The target is a DUF739 family protein from Limosilactobacillus mucosae.

Target sequence: MDKKYDYSLLKGKMAEKGYTIKTLAESIGISRSALSLRLNQRTRSGFTQREMVQIANVLDINLDIISRYFFNFYVQKSVQNVRIKKG

Starting minibinder sequence: SEEERKEAIILLRNLAKSYKKNGLDPDAEDLIYVLEVASKGKDKELGNVYLDATARLYKGGKLSKEEVERVVEALDPSAEEARKVFEKEIN

This is the structural model for those sequences.
């Protein structure tokens, strides 16, 4: 099943700030498996608005670019690679 | 805490801009959460954005009448004016 969103920038920000799936999940009060399922788009559940707010706050994500982290649609691999190199 | 609530309000305002741009629609639980935060933070603009989203989703068939009633019940009693405007919009 094809993934709708490209979470590479979000994962890069997690790494930049020193967060693992486990520690980020703990910081926002959800289970590690719940966060992993959201990040991997393995189920129909996506991030809730509460979760997006909590993650953005913990990772110090600027509100003007929050959509780049949660609503980045797959377009082309070259665009994705450029963003990963910057993170 | 109060400081965390103020930070959440700022993030929620910008998330609202993003959801409109990307076509993301909140569900009833998201609407309740945001309206509670907006009410406690006394942020009328944030409250109005999400109450308008509630009306739009109801008219579009994406929220049931029961879900809308839960959202309205979650409003702070002091938000009576906003409630009256919302009720006119759905009629």
């Amino acid at each position: 099943m094809d993934k709708k969103y490209d979470y590479s920038l979000l994962k890069g920000k997690m790494a930049e700030k020193g967060y693992t799936i486990k520690t980020l999940a703990e910081s926002i009060g959800i289970s590690r498996s719940a966060l992993s399922l959201r990040l991997n788009q393995r189920t129909r559940s996506g991030f809730t608005q509460r979760e997006m707010v909590q993650i953005a706050n913990v990772l110090d994500i600027n509100l003007d670019i929050i959509s780049r982290y949660f609503f980045n649609f797959y377009v082309q691999k070259s665009v994705q690679n450029v963003r990963i190199k910057k993170g | 805490s109060e400081e965390e609530r103020k930070e959440a309000i700022i993030l929620l305002r910008n998330l609202a801009k993003s959801y409109k741009k990307n076509g993301l629609d909140p569900d009833a639980e998201d609407l309740i959460y945001v309206l509670e935060v907006a009410s406690k933070g006394k942020d009328k603009e944030l409250g109005n954005v999400y109450l308008d989203a509630t009306a739009r989703l109801y008219k579009g068939g994406k929220l049931s009448k029961e879900e809308v009633e839960r959202v309205v019940e979650a409003l702070d009693p002091s938000a009576e004016e906003a409630r009256k405007v919302f009720e006119k919009e759905i009629n």

All structures and binding outcomes described here are computed predictions, and none has been measured.

## Trial 1: P26Q

The predicted effect of P26Q is negative, so the starting design remains the baseline. The binder's P26 sits in a loop and only grazes target Q49, yet with glutamine there the model cannot place the binder reliably. Proline restricts backbone motion, so its value may lie in shaping the loop.

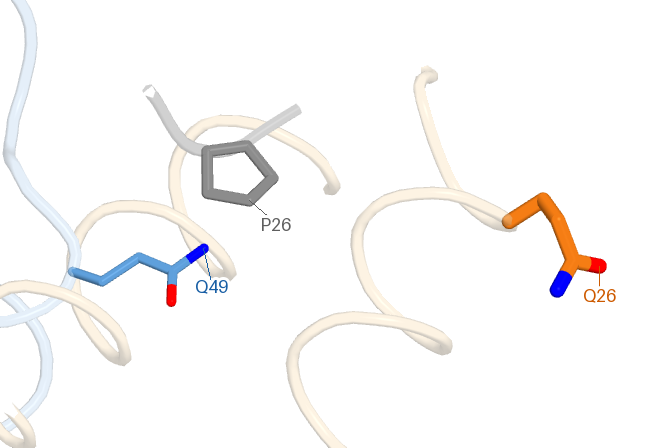
P26Q overlaid on the earlier pose near target Q49, with the old side chain in gray, the new one in orange and the target residue in blue. The close-ups each come from a single predicted structure, whose polar contacts are dashed; some don't hold up in repeat predictions, and the text doesn't count them.

## Trial 2: E7Q

E7Q makes the design far more likely to bind, by the model, and enters the baseline. In the binder's first helix, glutamate brushes target N57, while glutamine brushes both N57 and L63. Farther along, binder N22 gains a backbone hydrogen bond to target K3. Removing a charge near the hydrophobic L63 may help, though such light contacts hardly explain so large a gain.

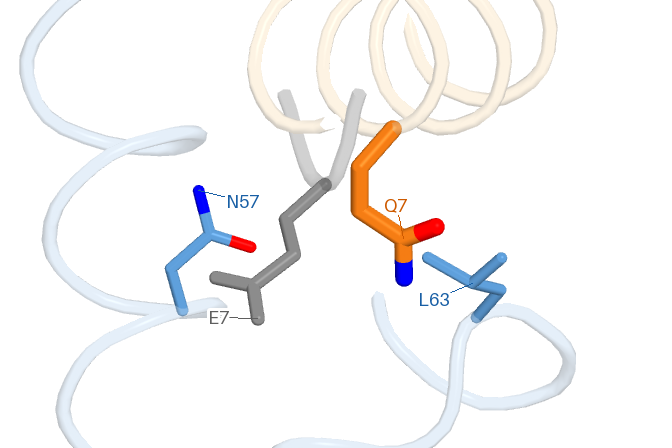
E7Q beside target N57 and L63.

## Trial 3: D30L

D30L has a strongly negative predicted effect and is dropped. From the binder's second helix, D30 rests against target Q49 and hydrogen bonds to its backbone. A leucine side chain cannot make that bond, which may be why the variant has no dependable docking position.

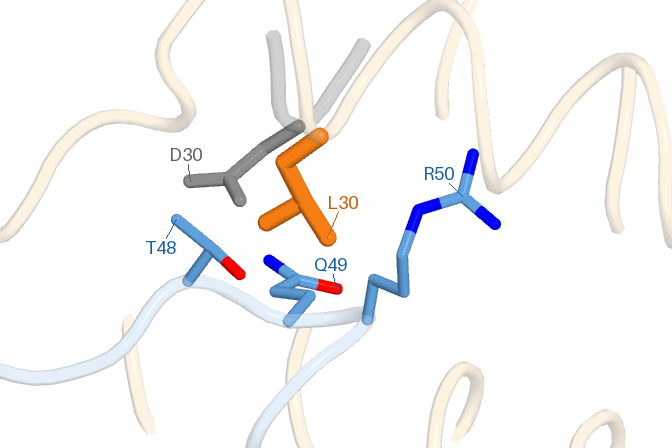
D30L overlaid on the earlier pose, with target T48, Q49 and R50.

## Trial 4: L15I

With L15I, the predicted effect is positive, and the replacement is carried forward. Both side chains reach from the first helix to target Q49, M52, I66 and F71. Isoleucine branches closer to the backbone and might fit this largely hydrophobic patch differently, but the unchanged partners leave the gain unexplained.

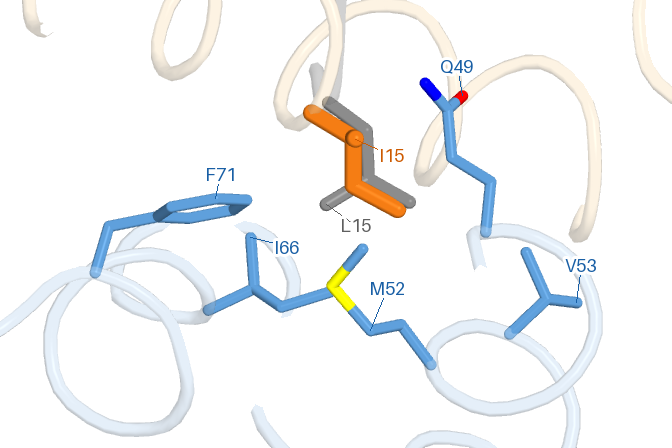
L15I among target Q49, M52, V53, I66 and F71.

## Trial 5: I15M + S18V + N22Y

By the model, I15M + S18V + N22Y is less likely to bind, so the baseline stands. All three lie in the first helix. Methionine keeps target M52, I66 and F71 but loses Q49, while binder positions 18 and 22 still meet target F71 and F73, respectively. Binder L12 picks up target Q49, and binder L11 loses target A56. The packing seems to shift, though no single replacement can be blamed.

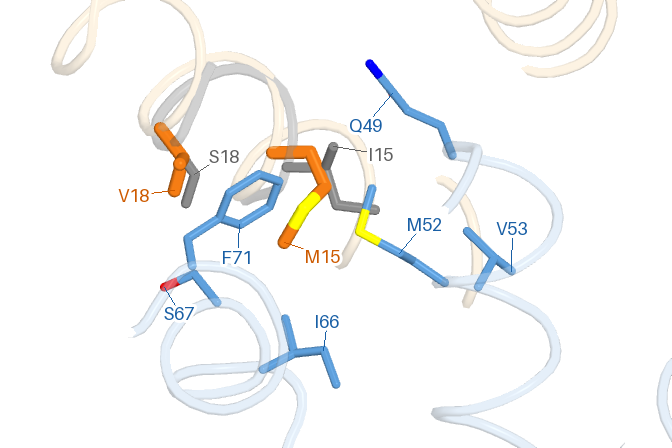
I15M + S18V with target Q49, M52, V53, I66, S67 and F71.

## Trial 6: L11I + N14R

L11I + N14R has a positive predicted effect, and both first-helix replacements join the baseline. Binder position 11 keeps target V53, A56 and L63 but releases I66. Position 14 also leaves I66, as arginine lies against target L63 and forms a salt bridge with D64. Meanwhile, binder I10 loses target L63, and binder I15 loses target I66 and F71. The salt bridge is a tempting explanation, but this trial cannot separate the two replacements.

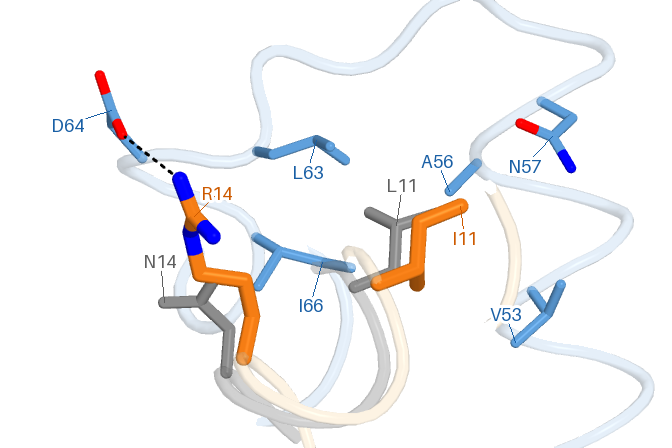
L11I + N14R facing target V53, A56, N57, L63, D64 and I66.

## Trial 7: R14Q + L24P

For R14Q + L24P the predicted effect is negative, and neither is kept. Glutamine retains target L63 without the salt bridge to D64. In the binder's loop, L24 sits against target F71, whereas proline only skims Y5 and F71. Binder I15 regains target I66 and F71 but loses Q49. The cost could come from the lost charge, the altered loop or both.

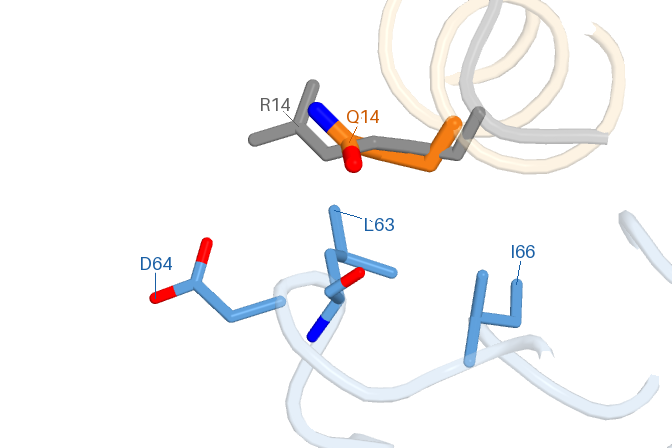
R14Q near target L63, D64 and I66.

## Trial 8: R14H

R14H leaves the design about as likely to bind, by the model, so the baseline keeps arginine. Histidine stays against target L63 and trades the D64 salt bridge for a hydrogen bond to the L63 backbone. Either the new bond compensates, or the bridge contributes little.

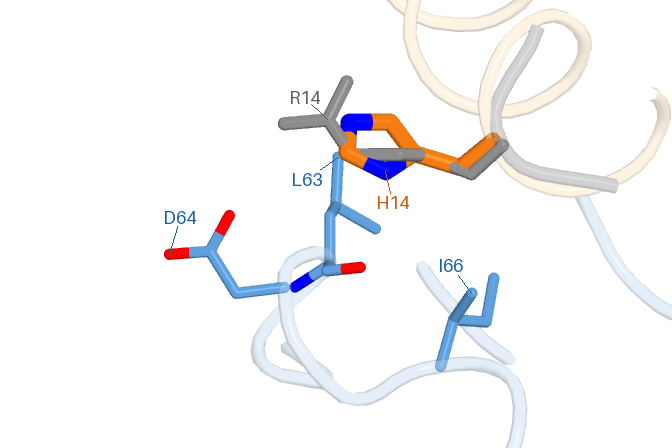
R14H alongside target L63, D64 and I66.

## Trial 9: D30N

The predicted effect of D30N is roughly neutral, and aspartate stays. Asparagine preserves both the contact with target Q49 and the hydrogen bond to its backbone, while binder I15 regains target F71. Set beside D30L, this suggests that the position needs a small hydrogen-bonding side chain, with or without a charge.

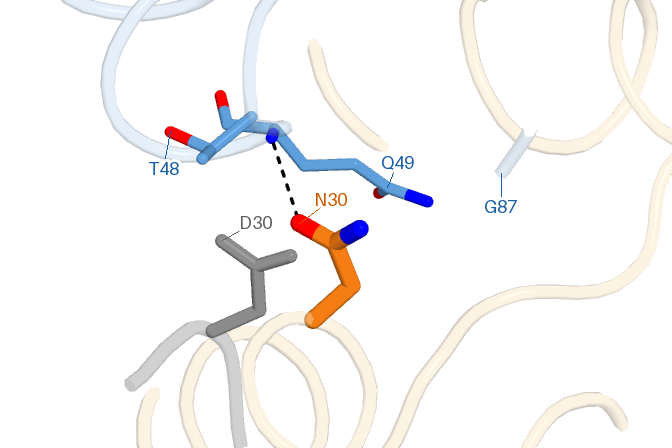
D30N with target T48, Q49 and G87.

## Trial 10: L12R + N22E + L24I

L12R + N22E + L24I is far less likely to bind, by the model, and is discarded. In the baseline, binder L12 covers target V53, binder N22 meets target F73 and has a backbone hydrogen bond to K3, and binder L24 leans on target F71. The variant's placement is too uncertain to read new contacts. Putting a charge against the hydrophobic V53 is one plausible cause, untested on its own.

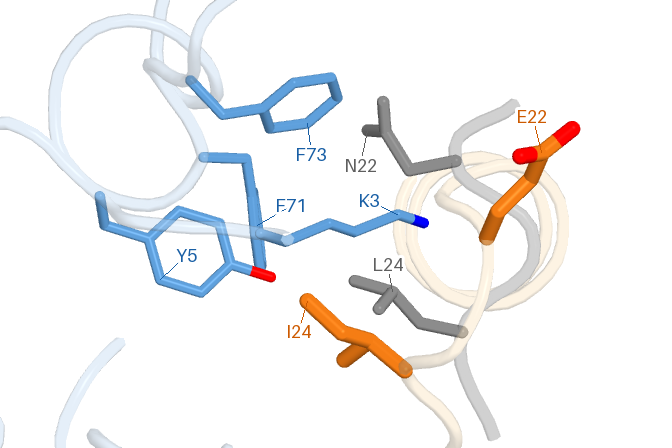
N22E + L24I overlaid on the earlier pose, with target K3, Y5, F71 and F73.

## Trial 11: E29L

E29L has essentially no predicted effect, leaving the baseline unchanged. This second-helix glutamate makes only glancing contact with target T48, and leucine finds no lasting partner. Unlike its binder neighbor D30, it appears peripheral to the interface.

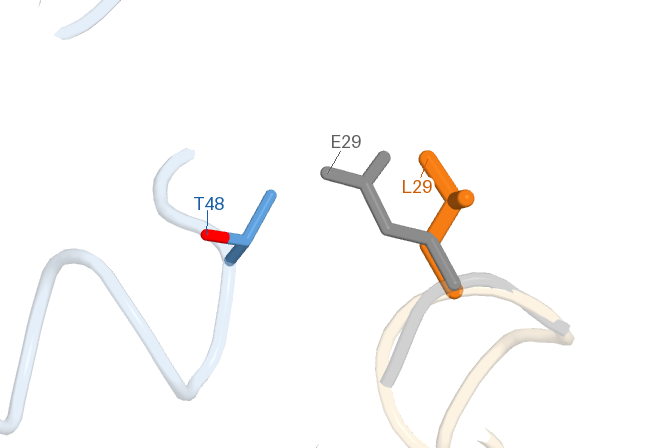
E29L near target T48.

## Trial 12: S18A + Y50K + R56K

Together, S18A + Y50K + R56K have a strongly negative predicted effect and are not retained. The model finds no convincing bound arrangement. In the baseline, binder S18 touches target F71, and the third helix's Y50 both presses against and hydrogen bonds to target Q49. Binder R56 has no consistent target partner. Losing the tyrosine's ring and hydroxyl is a reasonable suspect, but the other replacements may contribute.

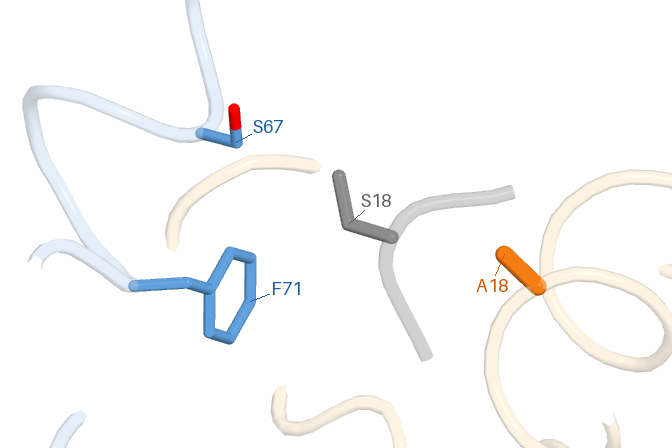
S18A overlaid on the earlier pose, with target S67 and F71.

## Trial 13: Y33E

Y33E makes the design much less likely to bind, by the model, so tyrosine stays. From the second helix, it lies against target Q49 and R50, whereas the glutamate variant cannot be docked with confidence. Although glutamate could in principle pair with R50, the result suggests that a broad aromatic surface matters more here than an opposite charge.

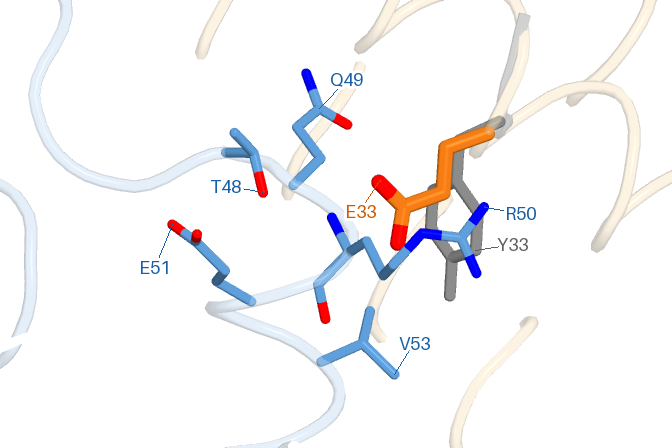
Y33E overlaid on the earlier pose, with target T48, Q49, R50, E51 and V53.

## Trial 14: R14T

R14T is about neutral in its predicted effect, and the baseline holds. The short threonine gives up the salt bridge to target D64 and only just reaches L63 and I66. Its binder neighbors adjust: I10 gains target L63, I11 trades target A56 and L63 for I66, and I15 gains target F71. Once again, the salt bridge looks dispensable.

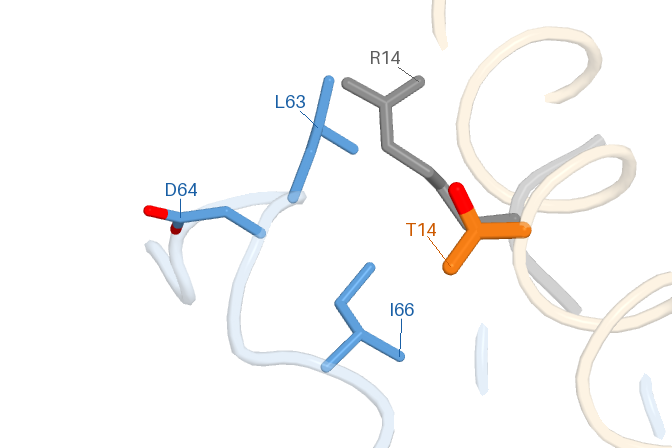
R14T beside target L63, D64 and I66.

## Trial 15: Q7E + I11L + V34F

The predicted effect of Q7E + I11L + V34F is strongly negative, and the set is rejected. In the baseline, binder Q7 skims target N57 and L63, binder I11 meets target V53, A56 and L63, and the second helix's V34 touches target Q49. No reliable complex emerges for the variant. Undoing the favorable E7Q probably hurts, and phenylalanine may crowd Q49, but the contributions cannot be separated.

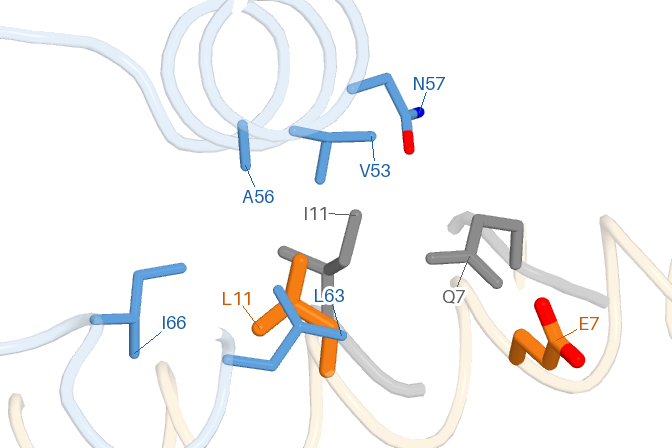
Q7E + I11L overlaid on the earlier pose, with target V53, A56, N57, L63 and I66.

## Trial 16: Y19H

With Y19H, the design is about equally likely to bind, by the model, and the baseline keeps tyrosine. The smaller ring on the first helix retains target F71 but loses Q49. Binder I15 and L24 gain target F71 and F73, respectively, which may offset that loss.

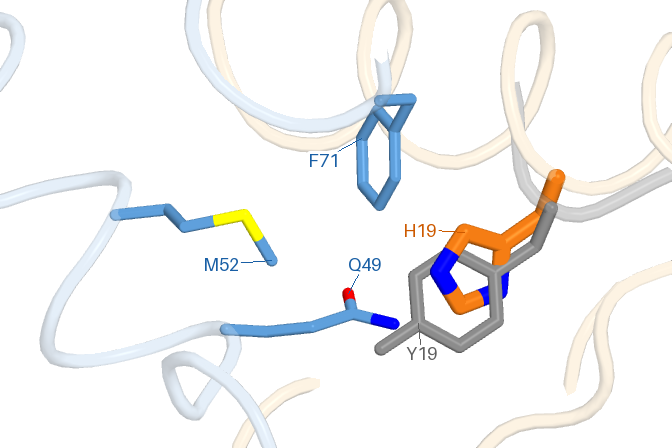
Y19H with target Q49, M52 and F71.

## Trial 17: A8L

A8L has a large negative predicted effect, so alanine remains. On the first helix, alanine scarcely reaches target V53, while leucine makes fuller contact. Binder I10 and Y19 also gain target L63 and M52, respectively. However, binder I11 loses target A56, and binder Y33 and V34 both lose target Q49. The added bulk may act as a wedge, disturbing the second helix's fit.

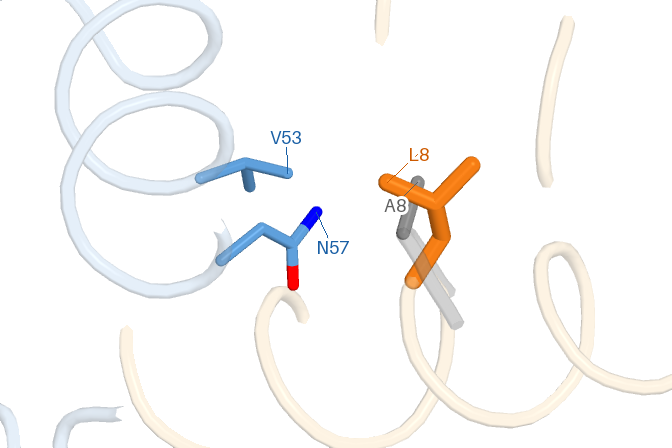
A8L next to target V53 and N57.

## Trial 18: I10K + R14L + D27S

I10K + R14L + D27S is more likely to bind, by the model, and becomes the baseline. Lysine settles against target L63, which isoleucine only brushes. Leucine gives up the salt bridge to target D64 but covers both L63 and I66. Binder position 27, in a loop, has no stable target contact either way.

Elsewhere, binder Q7 gains a hydrogen bond to target N57, and binder I15 regains target F71. Better coverage of the hydrophobic patch by leucine and lysine's carbon chain could explain the gain, though the credit belongs to the set.

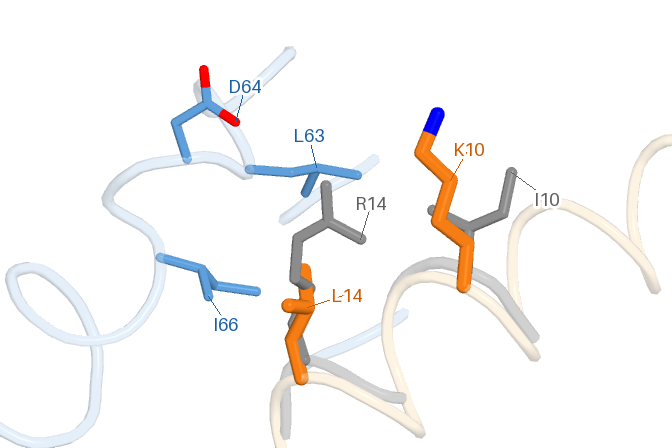
I10K + R14L with target L63, D64 and I66.

## Trial 19: I15L

I15L has a roughly neutral predicted effect, so isoleucine stays. Both side chains contact target Q49, M52 and F71, and binder Y19 gains target M52. Isoleucine's advantage in trial 4 apparently depends on the surrounding residues, several of which now differ.

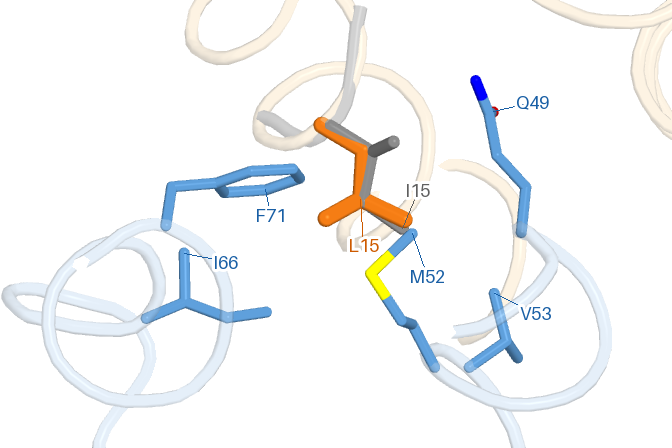
I15L among target Q49, M52, V53, I66 and F71.

## What this target wants from a binder

The best design comes from trial 18 and carries E7Q + I10K + L11I + N14L + L15I + D27S relative to the start. By the model, it is far more likely to bind than the starting design, and its interface is predicted with confidence.

Final sequence: SEEERKQAIKILRLIAKSYKKNGLDPSAEDLIYVLEVASKGKDKELGNVYLDATARLYKGGKLSKEEVERVVEALDPSAEEARKVFEKEIN

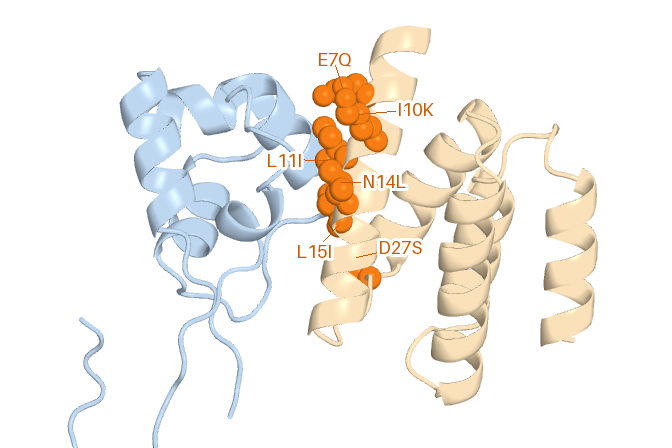
The final complex, with the target in pale blue, the binder in pale orange and side chains that differ from the start as orange spheres.

The predictions favor a hydrophobic face on the binder's first helix, with isoleucine or leucine at positions 11, 12, 14 and 15 covering target M52, V53, L63, I66 and F71. Binder K10 adds contact with target L63, while binder S18, Y19, N22 and L24 extend the interface over target F71 and F73. Neutral glutamine is strongly preferred to glutamate at binder position 7. Position 14 accepts varied side chains without needing a salt bridge, and position 19 tolerates histidine.

Around target Q49 and R50, the predictions favor aspartate or asparagine at binder position 30 for the backbone hydrogen bond, and tyrosine at 33 for packing. Binder V34 and Y50 complete this site and seem worth preserving, although each is changed only in combination.

The clearest things to avoid in the binder, by the model, are a bulky leucine at position 8, a hydrophobic side chain at 30, and glutamate at 7 or 33. The predictions also favor keeping the loop's P26, even though it makes little contact with the target.